User: The target is an ABM domain-containing protein, possibly just one domain of it, and the binder is a nanobody.

Target sequence: MTVVVTAVFTPKEGAFDDVVSALSPAIAEVHEEPGCILYAIHEAPNGQVVMIEKWENAELLDAHGAGDAVKRLNASLEGLLAEPVEVTRLAAIPAGTSAQGAL

Starting nanobody: QVQLQESGGGLVQAGGSLRLSCTASGRTVGSYARGWFRQAPGKEREFVATVSWSSSIIDYADSVKGRFTISRDNAKNTVYLQMNSLKPEDTAVYYCAAQGLGFGPDESGYDYWGQGTQVTVSS

Predicted starting complex, target first:
Amino acid sequence: MTVVVTAVFTPKEGAFDDVVSALSPAIAEVHEEPGCILYAIHEAPNGQVVMIEKWENAELLDAHGAGDAVKRLNASLEGLLAEPVEVTRLAAIPAGTSAQGAL
Amino acid sequence: QVQLQESGGGLVQAGGSLRLSCTASGRTVGSYARGWFRQAPGKEREFVATVSWSSSIIDYADSVKGRFTISRDNAKNTVYLQMNSLKPEDTAVYYCAAQGLGFGPDESGYDYWGQGTQVTVSS
């Protein structure tokens, strides 16, 4: 069963661009990982960076968490965040068309 | 805000067993990888065990492998550490911890920590 994830990064004052710069190379690496369907960052109005992810299954998402891309990302984010990354795993509640009502 | 609460510690004879529990408040942390660490008097805190959210990946410190079992009940936001064949060298304060981005044995990656529970193994 596919898994959707949100990850919310809260940069320290003045660190927004640094957080984006840390995330960019990790995104390219993660796109090559087995099971990655979506891994994309977005700017929120409050200055947070919101990542939305989709994975083929929970096991491949767990493997991603143990992977080298995440280890390097954690190292590059050191000192840049005002609080720990908030990560939420989500299950779809499908509605409407399959193309529009689920990720 | 996230809180982790350990329970189940106590005094036990060598060769005995204990089961530690760690319950998380806060729905988000229940989605996180969870781990156990321990600190004996005068020593640095050391890794004991970690479990991924799906339980598909589990790791143990060599010193406890085969004797300790980590498991999780996501419906209860609870992680367990079953400790069998306890030895005096297992005496320590045991801490549970949670890691949102990634997981593994490195304590620096864990963002949330419990207050700890004492385990004392008498010879």

Where is the site?

Model: It spans the target's helical stretch from Ala58 to Leu77 and an extended segment from Pro84 to Arg89. The nanobody's CDR1 lies against that segment, CDR2 surrounds target Asp62, and CDR3 reaches target Gly65, Asn74 and Pro84. Numbering is sequential along each chain, with no antibody scheme. All structures and binding changes here come from computer prediction, not lab measurement.

User: Each step makes replacements in the parent, the best nanobody so far. Do Thr28 to Asn, Ala33 to Pro and Ile57 to Val push affinity up or down?

Model: Up, by prediction, so this becomes the parent. In CDR1, Thr28 only rests against target Glu86, whereas Asn28 hydrogen bonds to Glu86 and Thr88 and lies against Val87 and Thr88. Pro33, like the alanine, makes no lasting contact, and Val57 keeps the isoleucine's contact with target Asp62. The amide's new bonds are a plausible cause, though the three replacements share the credit.

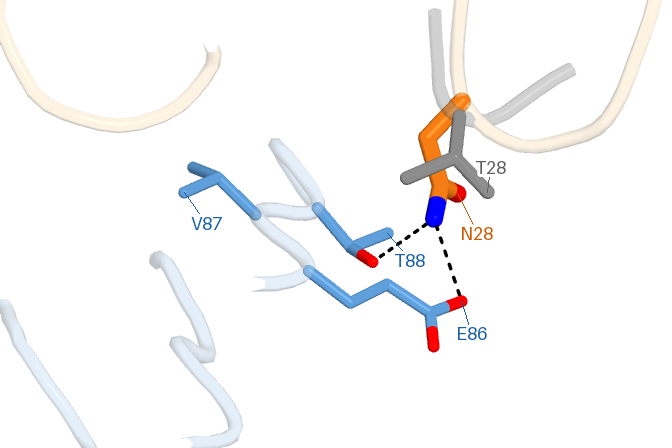
Thr28 to Asn beside target Glu86, Val87 and Thr88, with the old side chain gray, the new one orange and target residues blue. In every panel, a dashed line is a polar contact in that particular model; a bond that most other predictions lack is treated as absent in the text.

User: Do Val57 to Ala and Gly102 to Ser reduce affinity?

Model: Yes, predicted affinity falls sharply, and no reliable binding pose emerges. In the parent, Val57 of CDR2 leans on target Asp62, while Gly102 of CDR3 skims target Gly65, Val70 and Asn74. Alanine may offer too little surface, or serine may crowd a close approach.

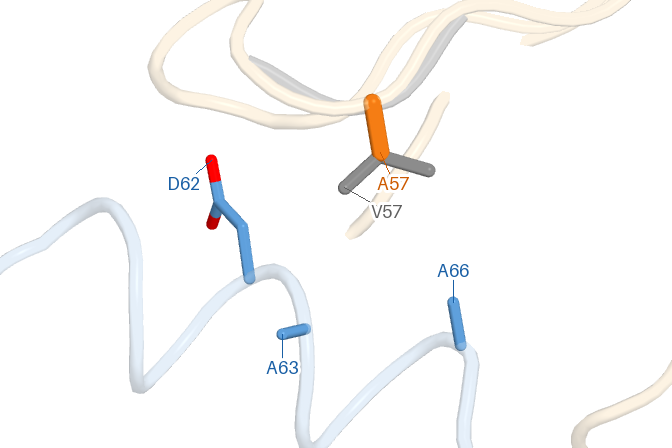
Val57 to Ala, overlaid on the parent's pose, near target Asp62, Ala63 and Ala66.

User: Classify the variant with Arg27 to Tyr, Ser31 to Glu and Ser52 to Asp as affinity-enhancing, affinity-reducing or neutral.

Model: Strongly affinity-reducing in the prediction, with no dependable pose. The parent's Arg27 and Ser31 only graze target Glu86 and Arg89, but Ser52 hydrogen bonds to target Asp62. An aspartate there would set two negative charges side by side, a likely problem, although it is not isolated.

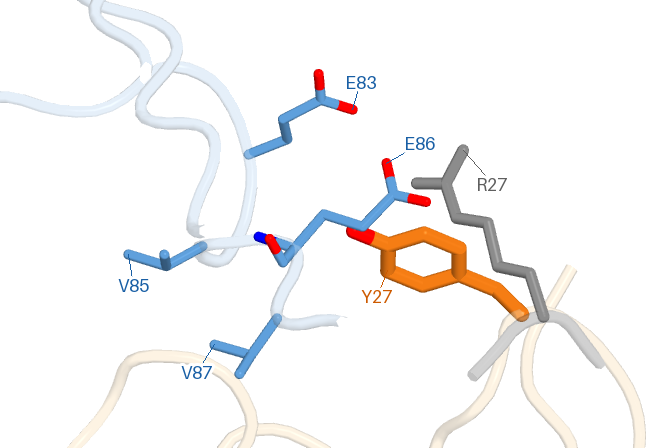
Arg27 to Tyr, overlaid on the parent's pose, near target Glu83, Val85, Glu86 and Val87.

User: What is your view of Arg27 to Lys with Ser54 to Asn: up or down?

Model: Far down, as modelled. Lys27 gains a salt bridge to target Glu86. Asn54 keeps the backbone hydrogen bond to target Asp62 but loses serine's side-chain bond to it, instead bonding to Glu59 and touching Ala58. The binder's Tyr32 and Leu101 also stop pressing on target Val87 and Val70, respectively. The new polar contacts apparently cannot make up for these losses.

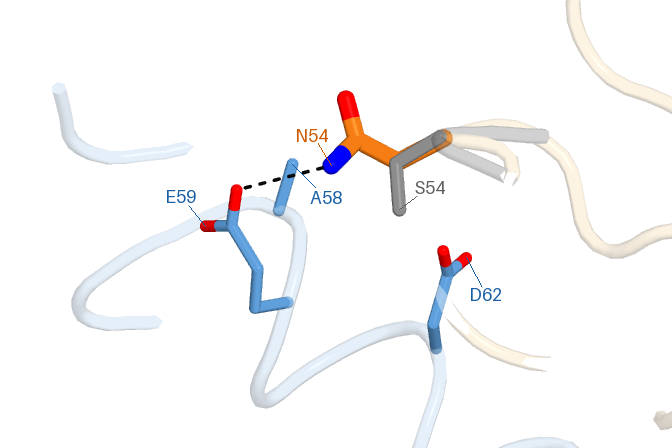
Ser54 to Asn with target Ala58, Glu59 and Asp62.

User: Do Asn28 to Thr and Ser54 to Asp weaken binding?

Model: Yes, expected affinity drops steeply, and the nanobody has no convincing placement. Position 28 gives up the amide that bonds to target Glu86 and Thr88, but the starting design docks with threonine there. That points suspicion at Asp54, which puts a negative charge where a hydroxyl bonds to target Asp62.

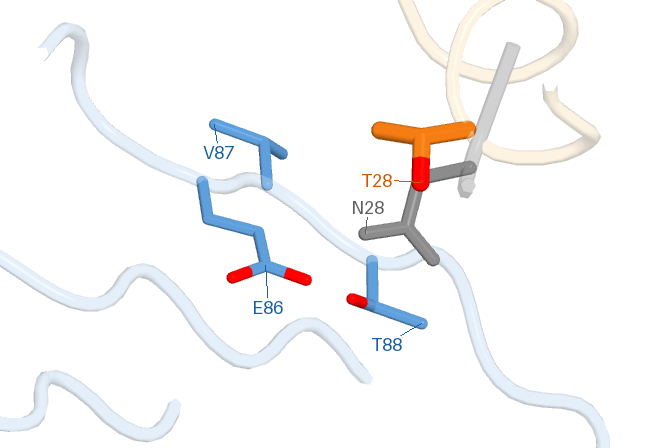
Asn28 to Thr, overlaid on the parent's pose, beside target Glu86, Val87 and Thr88.

User: How would you classify Ser52 to Gly, Trp53 to Phe and Gly100 to Arg together?

Model: Heavily affinity-reducing, by prediction, with the pose left uncertain. Glycine removes the hydroxyl that bonds to target Asp62. Phenylalanine shrinks the ring lying against target Ala58 and Arg89, and arginine adds bulk and charge where Gly100 just brushes target Val87. Any of these could be responsible.

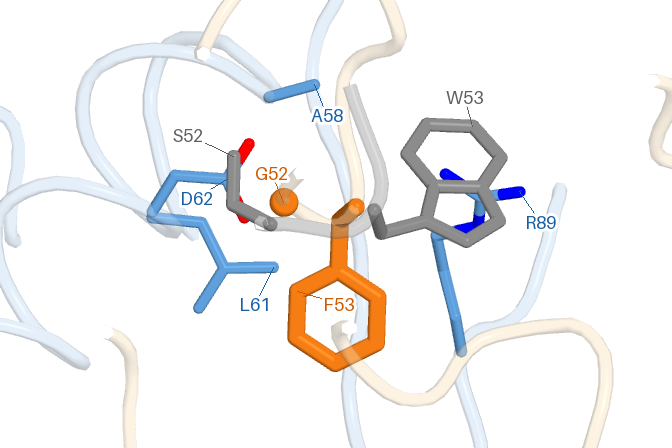
Trp53 to Phe and Ser52 to Gly near target Ala58, Leu61, Asp62 and Arg89.

User: Which way does Gly30 to Ser push affinity?

Model: Up, in the prediction, and it is carried forward. Neither residue at this CDR1 position holds a contact with the target. Elsewhere, binder Ser54 gains contact with target Ala58, while Leu101 and Phe103 lose packing against target Leu73 and Gly65, respectively. These shifts do not explain the gain, though serine may steady the loop, being less flexible than glycine.

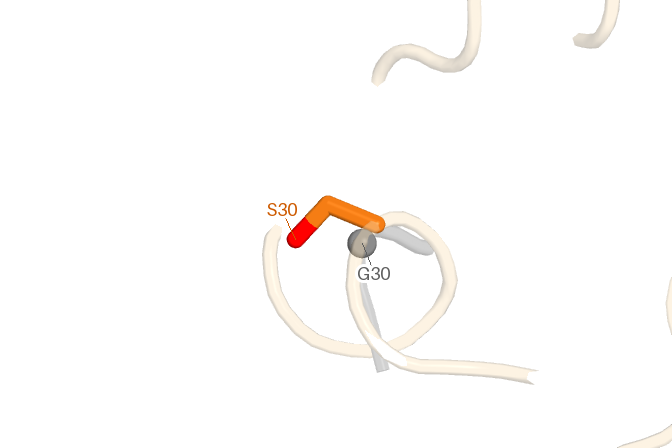
Gly30 to Ser, with no target residue near enough to be drawn.

User: Does Trp53 to His reduce affinity?

Model: Yes, the predicted loss is large, and no trustworthy pose remains. The parent's Trp53 lies against target Arg89 and bonds through its backbone to Asp62. A broad aromatic ring is a good partner for an arginine, and the smaller, more polar histidine probably cannot cover the same surface.

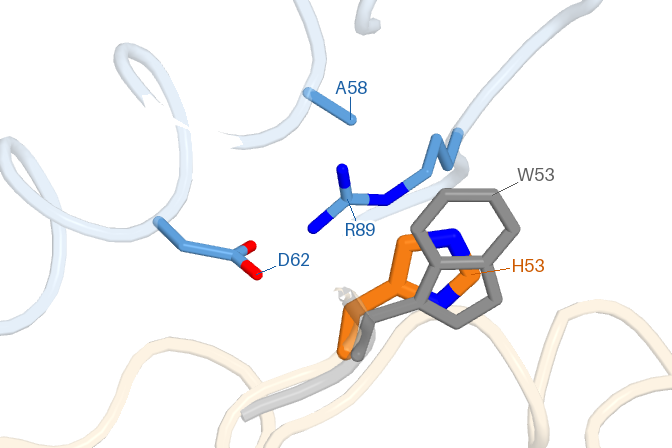
Trp53 to His, overlaid on the parent's pose, near target Ala58, Asp62 and Arg89.

User: Is Ser52 to Asn enhancing, reducing or neutral?

Model: Strongly reducing, as computed, without a settled pose. Ser52 sits against target Asp62 and hydrogen bonds to it. Asparagine can donate hydrogen bonds too, so this single replacement suggests that the position needs serine's short reach as well as its polarity.

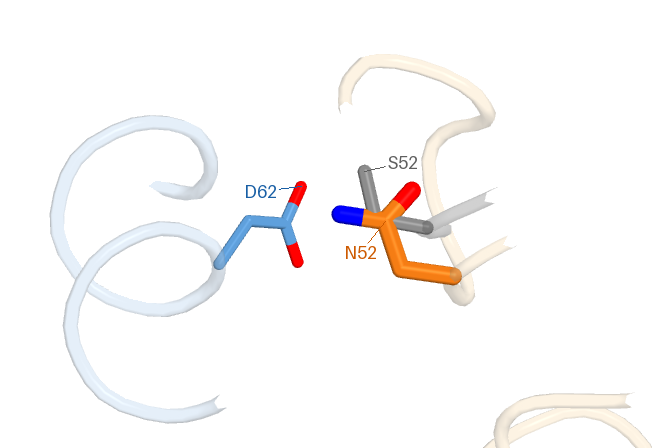
Ser52 to Asn beside target Asp62.

User: I'd welcome your opinion on Gly102 to Ser by itself: up or down?

Model: Well down, by prediction. Serine presses on target Val70, which glycine only skims, and binder Phe103 regains its packing on target Gly65. However, neighboring Leu101 loses its backbone hydrogen bond to target Asn74, suggesting that a side chain here displaces the loop. This replacement could alone account for the earlier loss alongside Val57 to Ala.

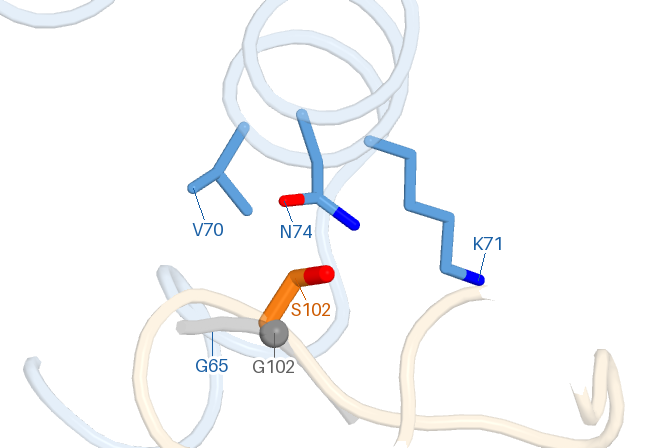
Gly102 to Ser among target Gly65, Val70, Lys71 and Asn74.

User: Do Ser52 to Pro and Ser54 to His lower affinity?

Model: Yes, modelled affinity falls a long way, and no credible pose is found. Both hydroxyls that bond to target Asp62 disappear. Proline also constrains the backbone, and histidine is bulky for a spot next to target Ala58, so CDR2 probably no longer fits around the aspartate.

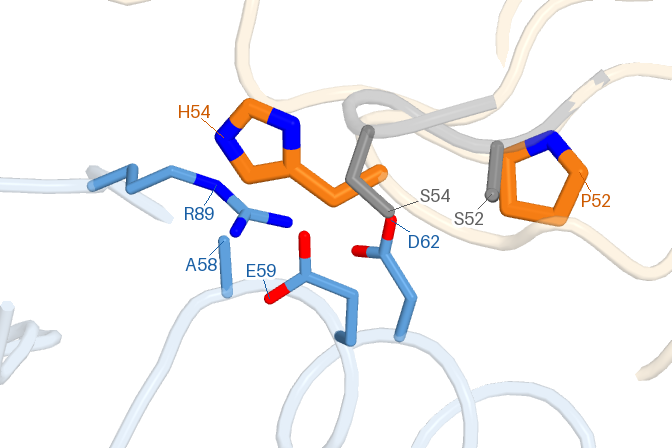
Ser54 to His and Ser52 to Pro, overlaid on the parent's pose, near target Ala58, Glu59, Asp62 and Arg89.

User: Classify the variant with Gly100 to Phe and Phe103 to Leu.

Model: Markedly affinity-reducing, in the prediction. Phe100 adds contact with target Pro84 and Val85, and Leu103 keeps both the backbone bond to target Gly65 and the contact with Ala66. Further away, binder Asn28 gains packing on target Thr88, while Trp53 loses its backbone bond to target Asp62. These modest changes do not readily explain so large a drop.

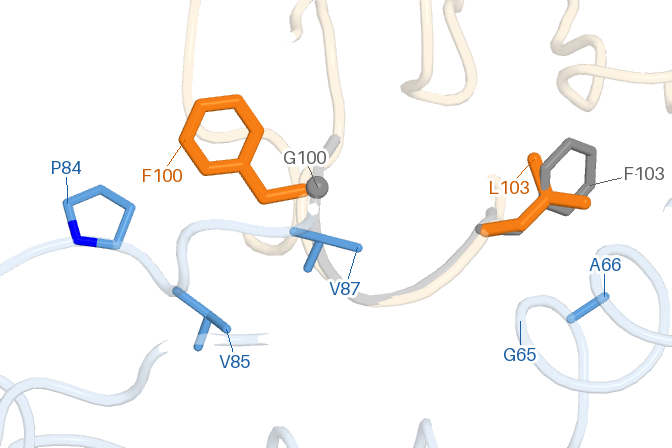
Phe103 to Leu and Gly100 to Phe with target Gly65, Ala66, Pro84, Val85 and Val87.

User: Do Val57 to Ile, Leu101 to Tyr and Pro105 to Arg move affinity up or down?

Model: Neither direction, it seems, in the prediction, so the parent stays. Tyr101 keeps leucine's contacts with target Val70, Asn74 and Val85, adds Phe9, Leu73 and Val87, and hydrogen bonds to target Tyr39. Ile57 touches target Asp62 as valine does, and position 105 stays clear of the target. Binder Trp53 again loses its bond to Asp62, so that loss alone need not be costly. The hydrophobic patch appears to have room for a ring, but the extra contacts bring no net gain in this combination.

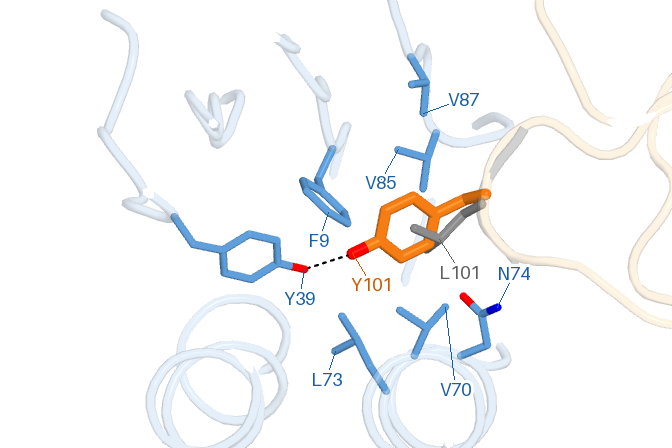
Leu101 to Tyr among target Phe9, Tyr39, Val70, Leu73, Asn74, Val85 and Val87.

User: Do Asn28 to Gln and Asp111 to Ser reduce affinity?

Model: No, predicted affinity seems steady, and the parent is kept. The longer Gln28 rests on target Glu86 without asparagine's hydrogen bonds to Glu86 and Thr88. In CDR3, Ser111 touches target Pro84 just as aspartate does. Unless the two effects cancel, neither those bonds nor that charge is essential.

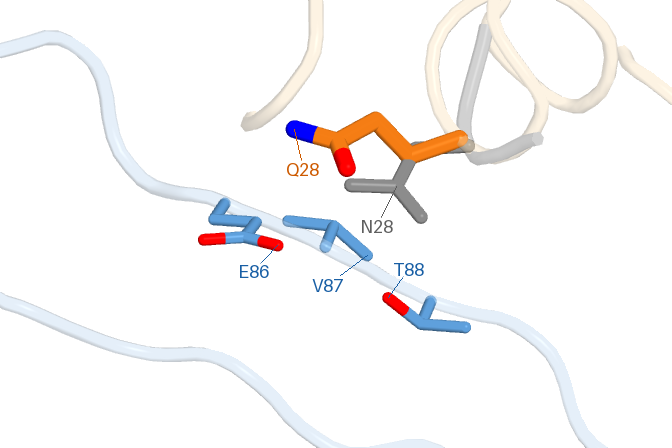
Asn28 to Gln beside target Glu86, Val87 and Thr88.

User: How do you classify Tyr32 to Trp, Ser56 to Ala and Leu101 to Glu?

Model: Severely affinity-reducing, as modelled, with no clear pose. The parent's Tyr32 lies on target Val87 and bonds to its backbone, and Ser56 touches target Glu59. Tryptophan lacks tyrosine's hydroxyl, while Glu101 would bring a charge against target Val70 and Val85. Both are plausible penalties, and the alanine cannot be ruled out.

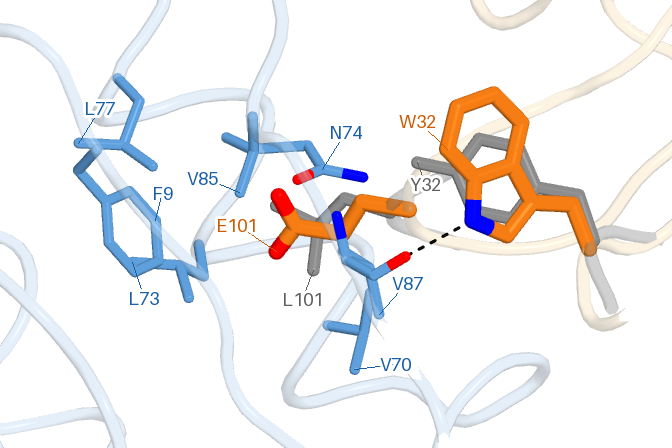
Leu101 to Glu and Tyr32 to Trp near target Phe9, Val70, Leu73, Asn74, Leu77, Val85 and Val87.

User: Up or down for Gln99 to Met with Gly109 to Leu?

Model: Up, by prediction, making this the new parent. Both lie in CDR3. Gln99 just brushes target Asn74, and Met99 has no lasting target contact. Leu109 now rests against Asn74, which glycine does not reach, and binder Asn28 gains packing on target Thr88. Covering Asn74 may help, but methionine could also contribute by shaping the loop.

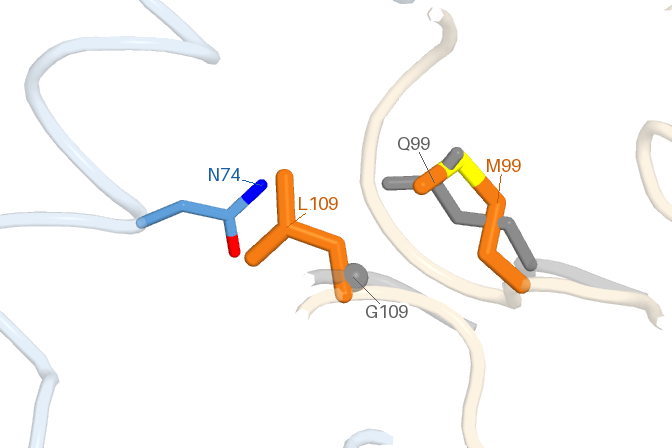
Gly109 to Leu and Gln99 to Met with target Asn74.

User: Does Leu101 to Gly reduce affinity?

Model: Yes, predicted affinity decreases, so leucine stays. Gly101 keeps the backbone bond to target Asn74 but loses the side-chain packing against Val70, Asn74 and Val85. Binder Leu109 also loses touch with Asn74. Filling this hydrophobic patch appears to matter beyond the backbone bond.

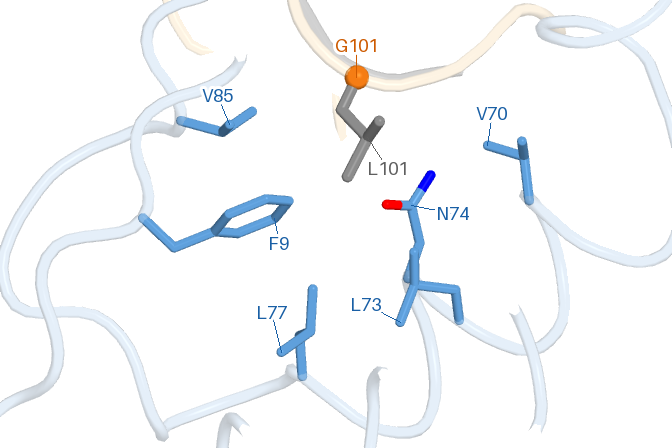
Leu101 to Gly among target Phe9, Val70, Leu73, Asn74, Leu77 and Val85.

User: Which design is best overall?

Model: The one combining Thr28 to Asn, Gly30 to Ser, Ala33 to Pro, Ile57 to Val, Gln99 to Met and Gly109 to Leu. It is predicted to bind far better than the start, and its interface is modelled with confidence.

Final nanobody: QVQLQESGGGLVQAGGSLRLSCTASGRNVSSYPRGWFRQAPGKEREFVATVSWSSSVIDYADSVKGRFTISRDNAKNTVYLQMNSLKPEDTAVYYCAAMGLGFGPDESLYDYWGQGTQVTVSS

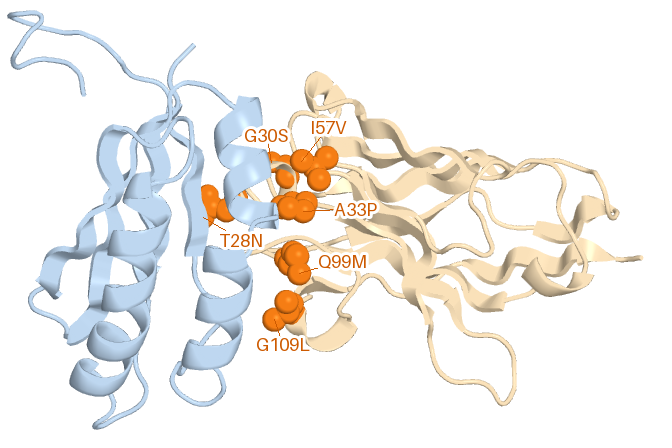
The whole final complex, with the target pale blue, the binder pale orange and side chains that differ from the start as orange spheres.

User: What does this target want from a binder?

Model: The predictions favor small hydroxyl side chains at binder positions 52 and 54, bonding to target Asp62, with a broad tryptophan between them against target Ala58 and Arg89. In CDR3, they favor a sizeable, largely hydrophobic residue at 101 against target Val70 and Val85, and glycine at 102, which seems to preserve the backbone bond from 101 to target Asn74.

The best design also holds target Val87 with Tyr32, and Gly65 and Ala66 with Phe103, though neither position is varied alone. Serine at 30 is favored without direct contact. Asn28 and Leu109 add contacts, but each arrives with other replacements, and positions 28 and 111 appear tolerant.

The predictions argue against histidine at 53, serine at 102, glycine at 101, and larger or acidic residues at 52 and 54. With weaker evidence, from combined replacements, they also disfavor bulk at 100 and a negative charge at 101. Extra contacts alone are a poor guide, and keeping the close fit around target Asp62 and Asn74 appears to matter more.